Student: The target is the copper chaperone PCu(A)C from Gammaproteobacteria.

Target sequence: MLKMFRLVMVLFAASYTALAGAADMGAMVMHPWVREAPPTAAALGAFMVLQNHGAKPLVLVGAESAAAGEVQLHRTVMADGMAKMIRQNSIEIPAGGQVEFKPGDYHLMLMKPKQVLKAGDKVGITLKFKDGSSLPATFEVRAGMAMPMNHGNMHSGH

Starting minibinder: MVLFEEGDVKISLVEDDDGKTYLEVTFIKSGGAFPVLIESPEEIERKLKETLNWVKEYFKKLNR

In silico complex, binder last:
């Protein structure tokens, strides 16, 4: 009886810690998308705003996707008038802060895409954090520019 | 080094930290970018021309 109670208490405590995924600790992926690109592109760029609503820093250490052979973390920096793409081993998201992934800065690179991706397609990417937690997110492939709203109305309404 | 810039599109030569060279196609207003690998200096003009052709066809589709 007492040994069974202690085992249950240990499992219950372990279950509490197992529920502490990245989403449960306040990590959120905002506006996730992939830039549509020609088949000759070396990789696909993926972008988002990664928010940390928790009280501790989160450290992104990797990502995975079934749509790519590998997902890399990159940052483009300007050094002495030259643009350089630098692979990141990790990206820290401050407690209560966020990091925007955008051209000329942080981004995900989907290496060796396993299929041709077109605007409207959905891509699953799972973010991996240093504490062992993960955050799955659905990225939308986009054509970039919205269709002009002024084709019919602006022309006829002037 | 910026090789082309008009409207929403900028194309630059960039290097990664392994010394590989790319054409980076950046969409300044609509956002996003993609790289095109340059495996030798002789490829730059051809791949730039191919990339510009794709970009021009892409914008034609968006404007139609």

Tutor: Every structure and every effect on binding here is computed, and none is measured.

Student: The binder's D16 rests against target M85. What does D16L do?

Tutor: Predicted affinity is lower, so the starting design remains the parent. The variant has no reliable placement on the target, which leaves it unclear why leucine fares poorly beside a methionine.

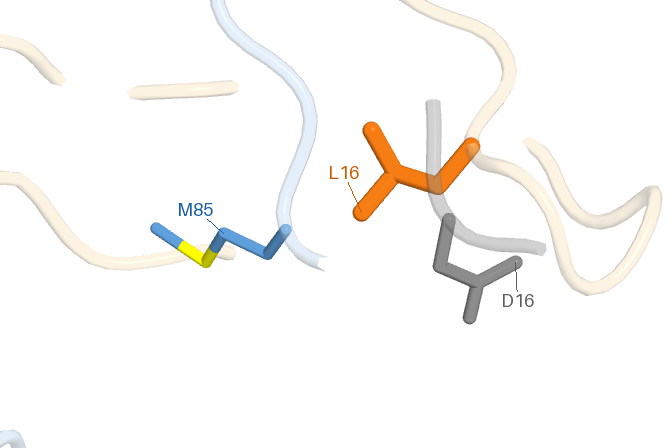
D16L is shown with target M85, with the old side chain gray, the new one orange and target residues blue. Here and below, any dashes link polar atoms that lie close in one sampled model; the text goes by what most predictions agree on, which may be fewer bonds.

Student: Binder G32 lies lightly against target W33, R35, F47 and P103. What about G32Y?

Tutor: It scores far below the parent, and its position on the target is uncertain. Glycine has no side chain, and those neighbors probably leave too little room for a ring.

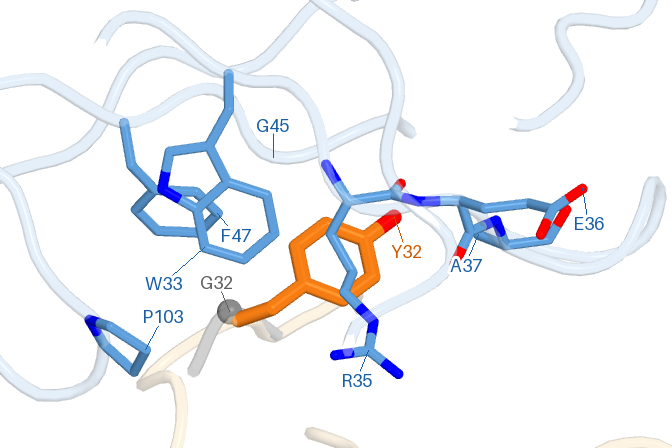
G32Y is laid onto the parent's pose, among target W33, R35, F47 and P103.

Student: Next is T26E+F27T+Y58F. Binder T26 grazes target P103, F27 lies against R35, and Y58, on the helix, meets A143.

Tutor: Predicted affinity is much lower, with no dependable model of the complex. An added charge, a lost ring and a lost hydroxyl come together, so none can be singled out.

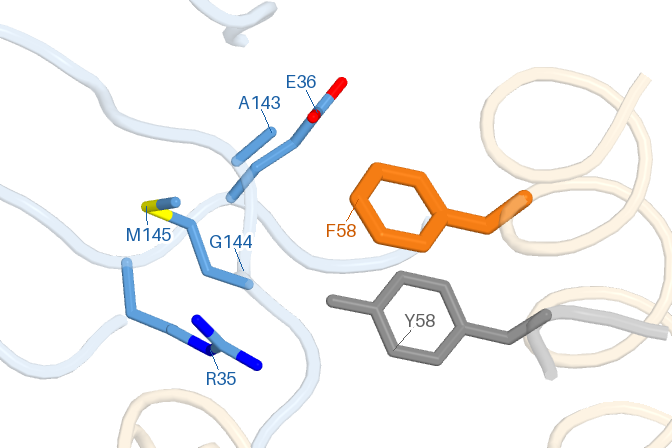
Y58F is shown near target R35, E36 and A143.

Student: And N53K? That helix residue of the binder has no lasting contact with the target.

Tutor: It scores about level with the parent, which is retained. Lysine makes no lasting contact either, which likely explains why the added charge matters so little.

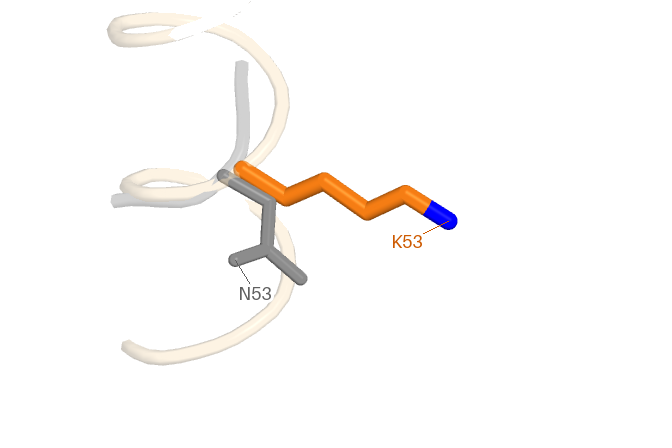
N53K is shown, with no target residue near enough to draw.

Student: What does F27N do, replacing the binder ring that lies against target R35?

Tutor: The variant falls far below the parent and cannot be placed with confidence. An aromatic face suits arginine's flat, positively charged end, and a small amide probably cannot replace it.

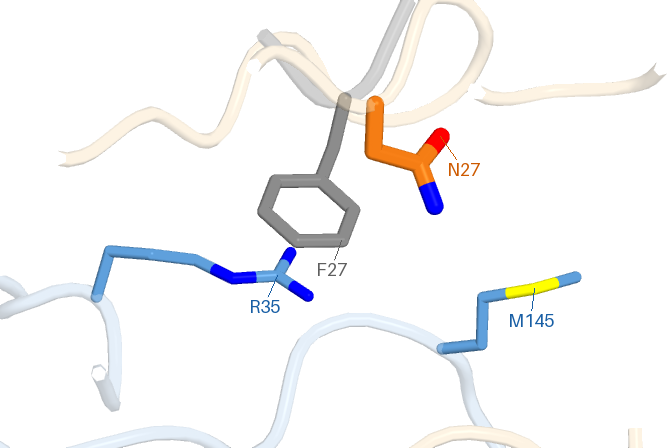
F27N is laid onto the parent's pose, beside target R35 and M145.

Student: Binder L37 only brushes target A42. How does L37A fare?

Tutor: Predicted affinity is essentially unchanged, and the parent stays. Alanine brushes A42 too, so leucine's extra bulk seems to add little to the interface.

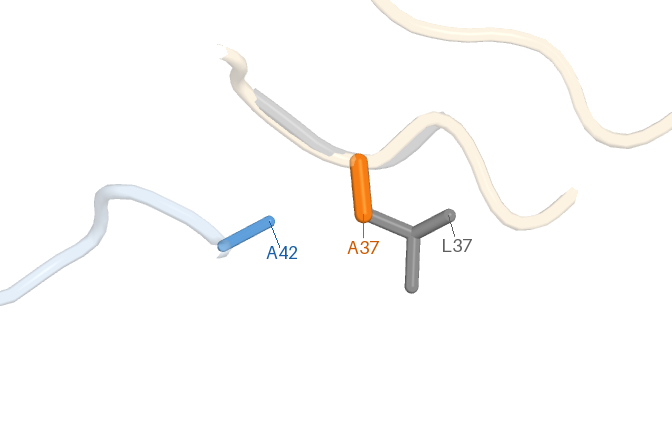
L37A is shown next to target A42.

Student: Then D17L+L62E+N63T. Binder D17 pairs its backbone with target M85, touches I86 and hydrogen-bonds to the backbone of R87. L62 skims P148, and N63 has no regular partner.

Tutor: This scores below the parent and yields no trustworthy pose. Leucine's side chain cannot hydrogen-bond, which might matter near R87, but the other mutations could equally be responsible.

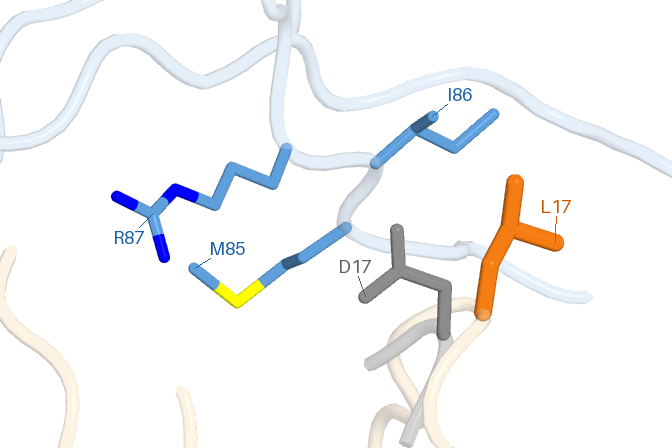
D17L is shown with target M85, I86 and R87.

Student: What about A33I+F34L+N63A? Binder A33 touches target P103, F34 sits against A37, P38 and A41, and N63 has no stable contact.

Tutor: Predicted affinity is far lower, and the binding mode is unresolved. Isoleucine may crowd P103, or leucine may cover the target loop less well than a ring; the combination cannot tell us.

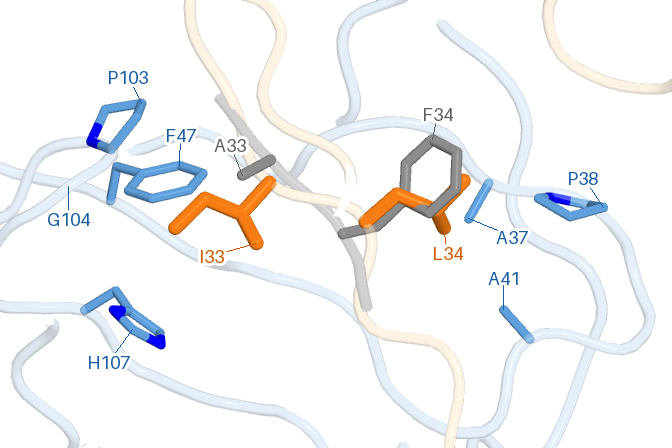
F34L and A33I are shown near target A37, P38, A41 and P103.

Student: Binder P35, in the fourth strand, makes a backbone hydrogen bond with target A42 and touches A43 and M109. What happens with P35D?

Tutor: Predicted affinity is higher, and this becomes the parent. D35 pairs its backbone with both target A42 and A43, and binder A33 now pairs with G45. Binder V14 loses its contact with A83, and Y22 with A42. Proline has no backbone NH to donate, so the gain probably comes from better strand pairing more than from the charge.

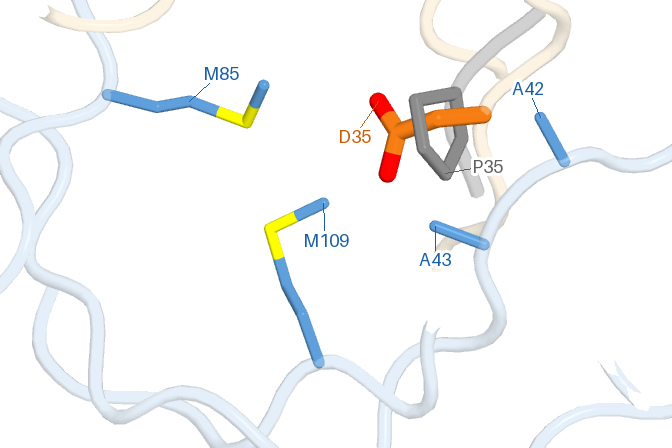
P35D is shown with target A42, A43, M85 and M109.

Student: Now D35W+N53K. Binder D35 holds target A42 and A43 through its backbone, while N53 has no partner.

Tutor: It scores far above the parent, and both mutations are carried forward. W35 keeps the backbone bonds and nestles against target A43, L44, G45, M85, H107 and M109. Binder V14 regains A83, and T26 settles against P103. K53 still finds no partner and was neutral alone, so the likely cause is tryptophan filling a largely nonpolar hollow.

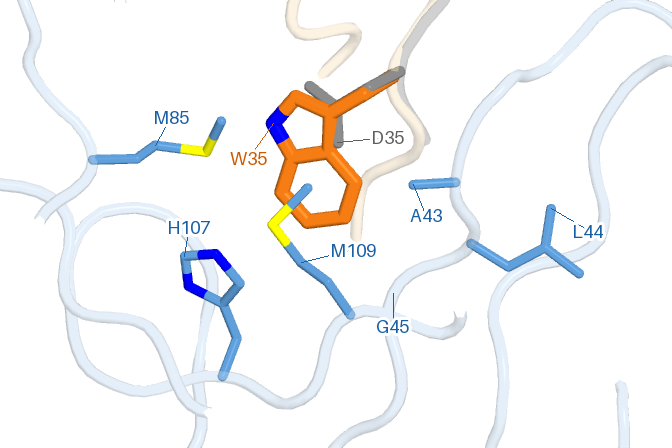
D35W is shown among target A43, L44, G45, M85, H107 and M109.

Student: How about V14F+F34Q+V36A? Binder V14 touches target A83 and M85, F34 covers A37, P38 and A41, and V36 grazes T40, A41 and A42.

Tutor: Predicted affinity is much lower, and no convincing pose emerges. Polar glutamine seems a poor match for alanines and a proline, though the bulkier residue at 14 or the smaller one at 36 could also contribute.

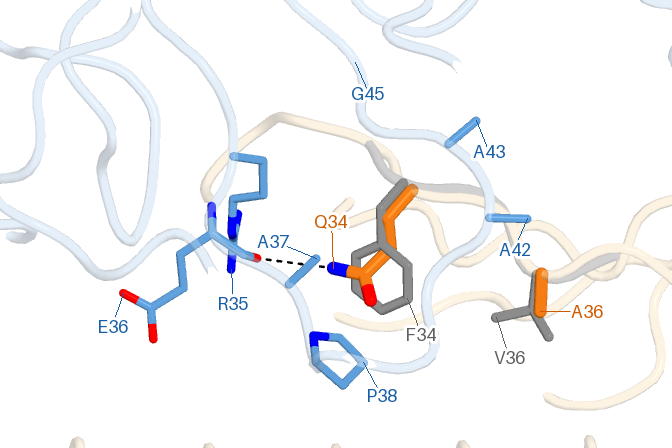
F34Q and V36A are shown near target A37, P38 and A42.

Student: Next is E15D+E24K+S30Y. Binder E15 pairs its backbone with target M85, and E24 skims T76 and M85. S30 hydrogen-bonds to R35 and pairs its backbone with M145.

Tutor: The result is far below the parent. D15 keeps its pairing, K24 hydrogen-bonds to target T76 and the backbone of P103, and binder L62 reaches M145. Y30 lies against G144 and M147 but loses both of serine's bonds. That loss may outweigh the additions, though it is not isolated.

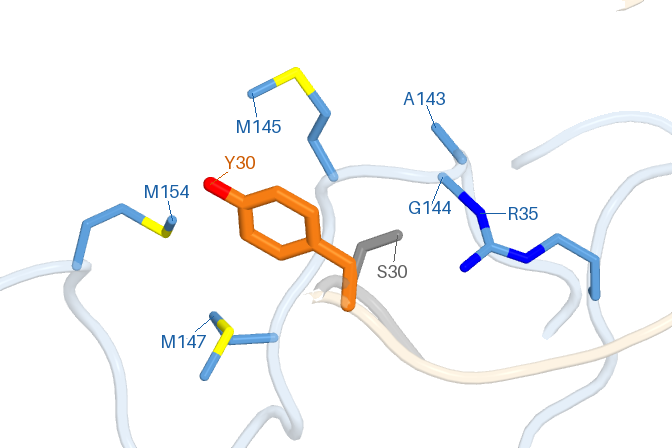
S30Y is shown with target R35, G144, M145 and M147.

Student: And F34W+W35I? Binder F34 rests on target A37, P38 and A41, and W35 occupies the hollow by H107 and M109.

Tutor: Predicted affinity is far lower. W34 keeps the old contacts, adding target L44 and a hydrogen bond to the backbone of E36. I35 keeps the strand pairing but no longer reaches L44, G45 or H107, and binder T26 and A33 lose their contacts with P103. Isoleucine may underfill the hollow, or the larger ring at 34 may shift the binder.

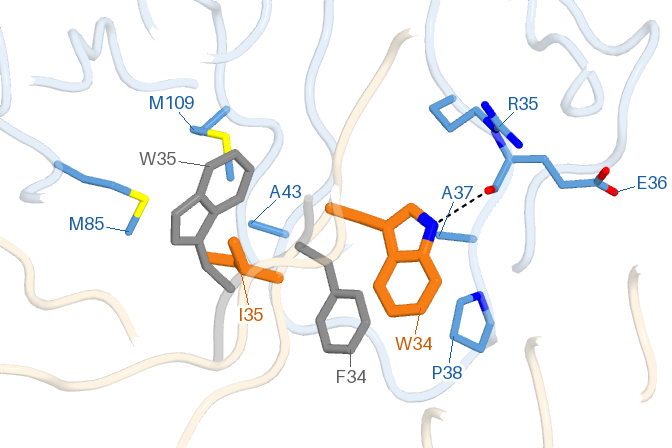
W35I and F34W are shown near target A37, P38, A43, M85 and M109.

Student: What does F27D do, putting an acid where the binder's ring meets target R35?

Tutor: It scores below the parent. D27 forms a salt bridge with R35, touches G144 and hydrogen-bonds to the backbone of M145. However, binder G31 loses its bond to R35, S30 its pairing with M145, and V14 its contact with A83. An exposed salt bridge competes with water and apparently cannot make up for the ring and those contacts.

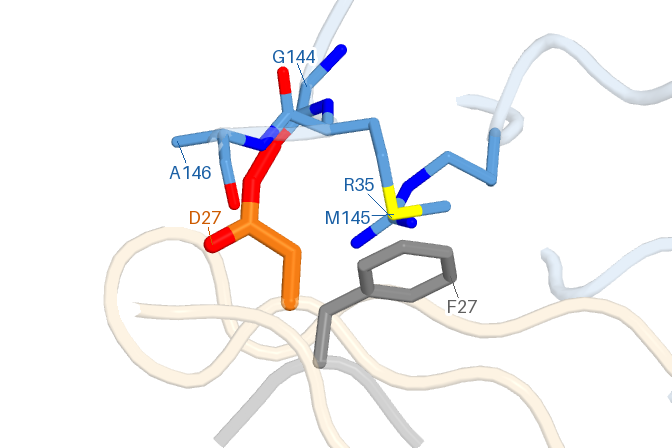
F27D is shown with target R35, G144 and M145.

Student: Then D17S+Y22W+T26V. Binder D17 bonds to the backbones of target M85 and R87 and leans on I86 and R87. Y22 touches M85, and T26 touches P103.

Tutor: Predicted affinity is higher, and this is the new parent. S17 keeps both bonds and the I86 contact. W22 spreads over target A42, A43, M85 and M111, while V26 meets P103 with a fully nonpolar side chain. Binder V14 loses A83. Broader hydrophobic coverage plausibly helps, but the credit belongs to the set.

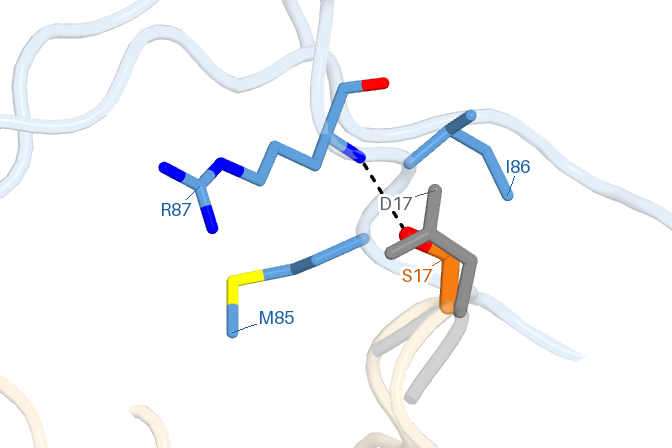
D17S is shown with target M85, I86 and R87.

Student: What about V14T+F27Q? Binder V14 touches target M85, and F27 still faces R35.

Tutor: This one scores below the parent. T14 touches target K84 and M85, and binder L62 meets M145. Q27 leaves R35 for G144 and M145, hydrogen-bonding to the backbone of G144. The result fits a preference for a ring beside R35, although V14T may share the cost.

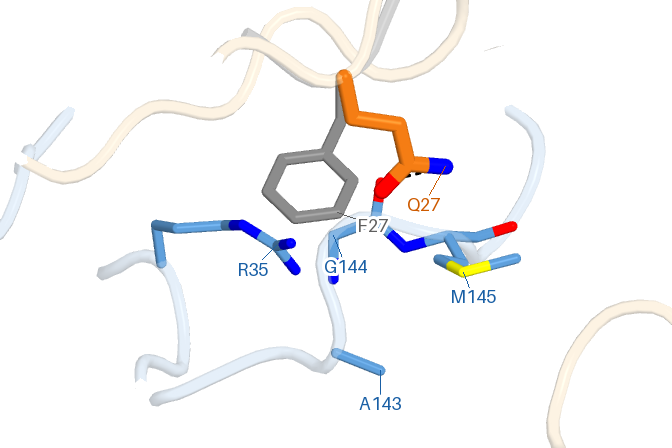
F27Q is shown near target R35, G144 and M145.

Student: And D8Y+S30Y+W54G? Binder D8 has no regular contact, S30 hydrogen-bonds to target R35 and touches G144, and W54 lies against A37 and P38.

Tutor: Predicted affinity is lower, so the parent stays. Y8 finds no partner, Y30 bonds to R35 through its backbone and touches M145, and G54 only grazes P38. Binder Y58 trades target E36 and A143 for A37, and F34 gains L44. Removing tryptophan likely uncovers the target loop and may loosen the helix, but its share is uncertain.

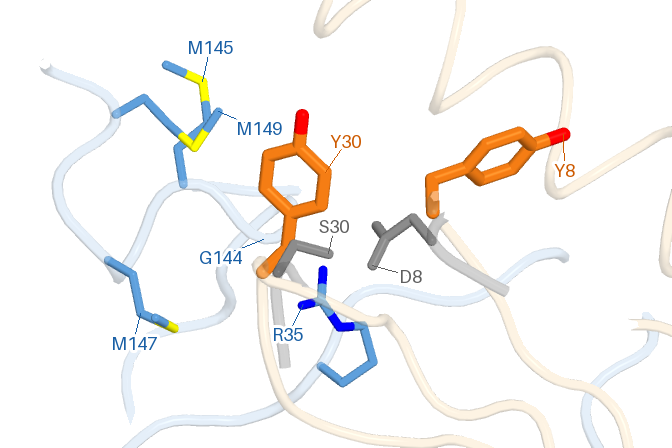
S30Y and D8Y are shown, with target R35, G144, M145 and M147.

Student: Which design is best overall?

Tutor: The one carrying D17S+Y22W+T26V+P35W+N53K. It scores far above the start, and its interface is predicted with confidence.

Final sequence: MVLFEEGDVKISLVEDSDGKTWLEVVFIKSGGAFWVLIESPEEIERKLKETLKWVKEYFKKLNR

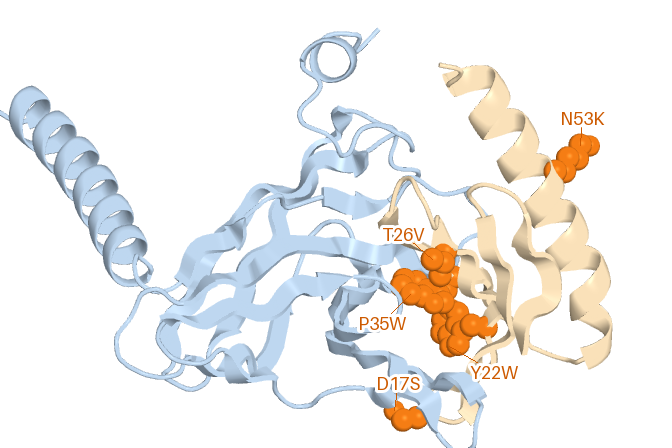
The final complex has the target in pale blue, the binder in pale orange and the changed side chains as orange spheres.

Student: So what does this target want from a binder?

Tutor: The predictions favor backbone pairing backed by aromatic side chains. Binder positions 33 and 35 pair with target G45, A42 and A43, while 15 and 17 pair with M85. The clearest preference is tryptophan at 35, which both donates a backbone hydrogen bond and fills the hollow by M85, H107 and M109. Phenylalanine at 27 suits target R35, beside a glycine at 32.

With less certainty, since they changed only in combinations, they favor F34 and W54 over target A37 and P38, W22 by M85 and M111, small nonpolar residues at 26 and 33 against P103, and serine at 17 and 30. Positions 37 and 53 tolerate the changes tried.

They disfavor proline at 35, bulk at 32, leucine at 16 and polar replacements at 27, even one that makes a salt bridge.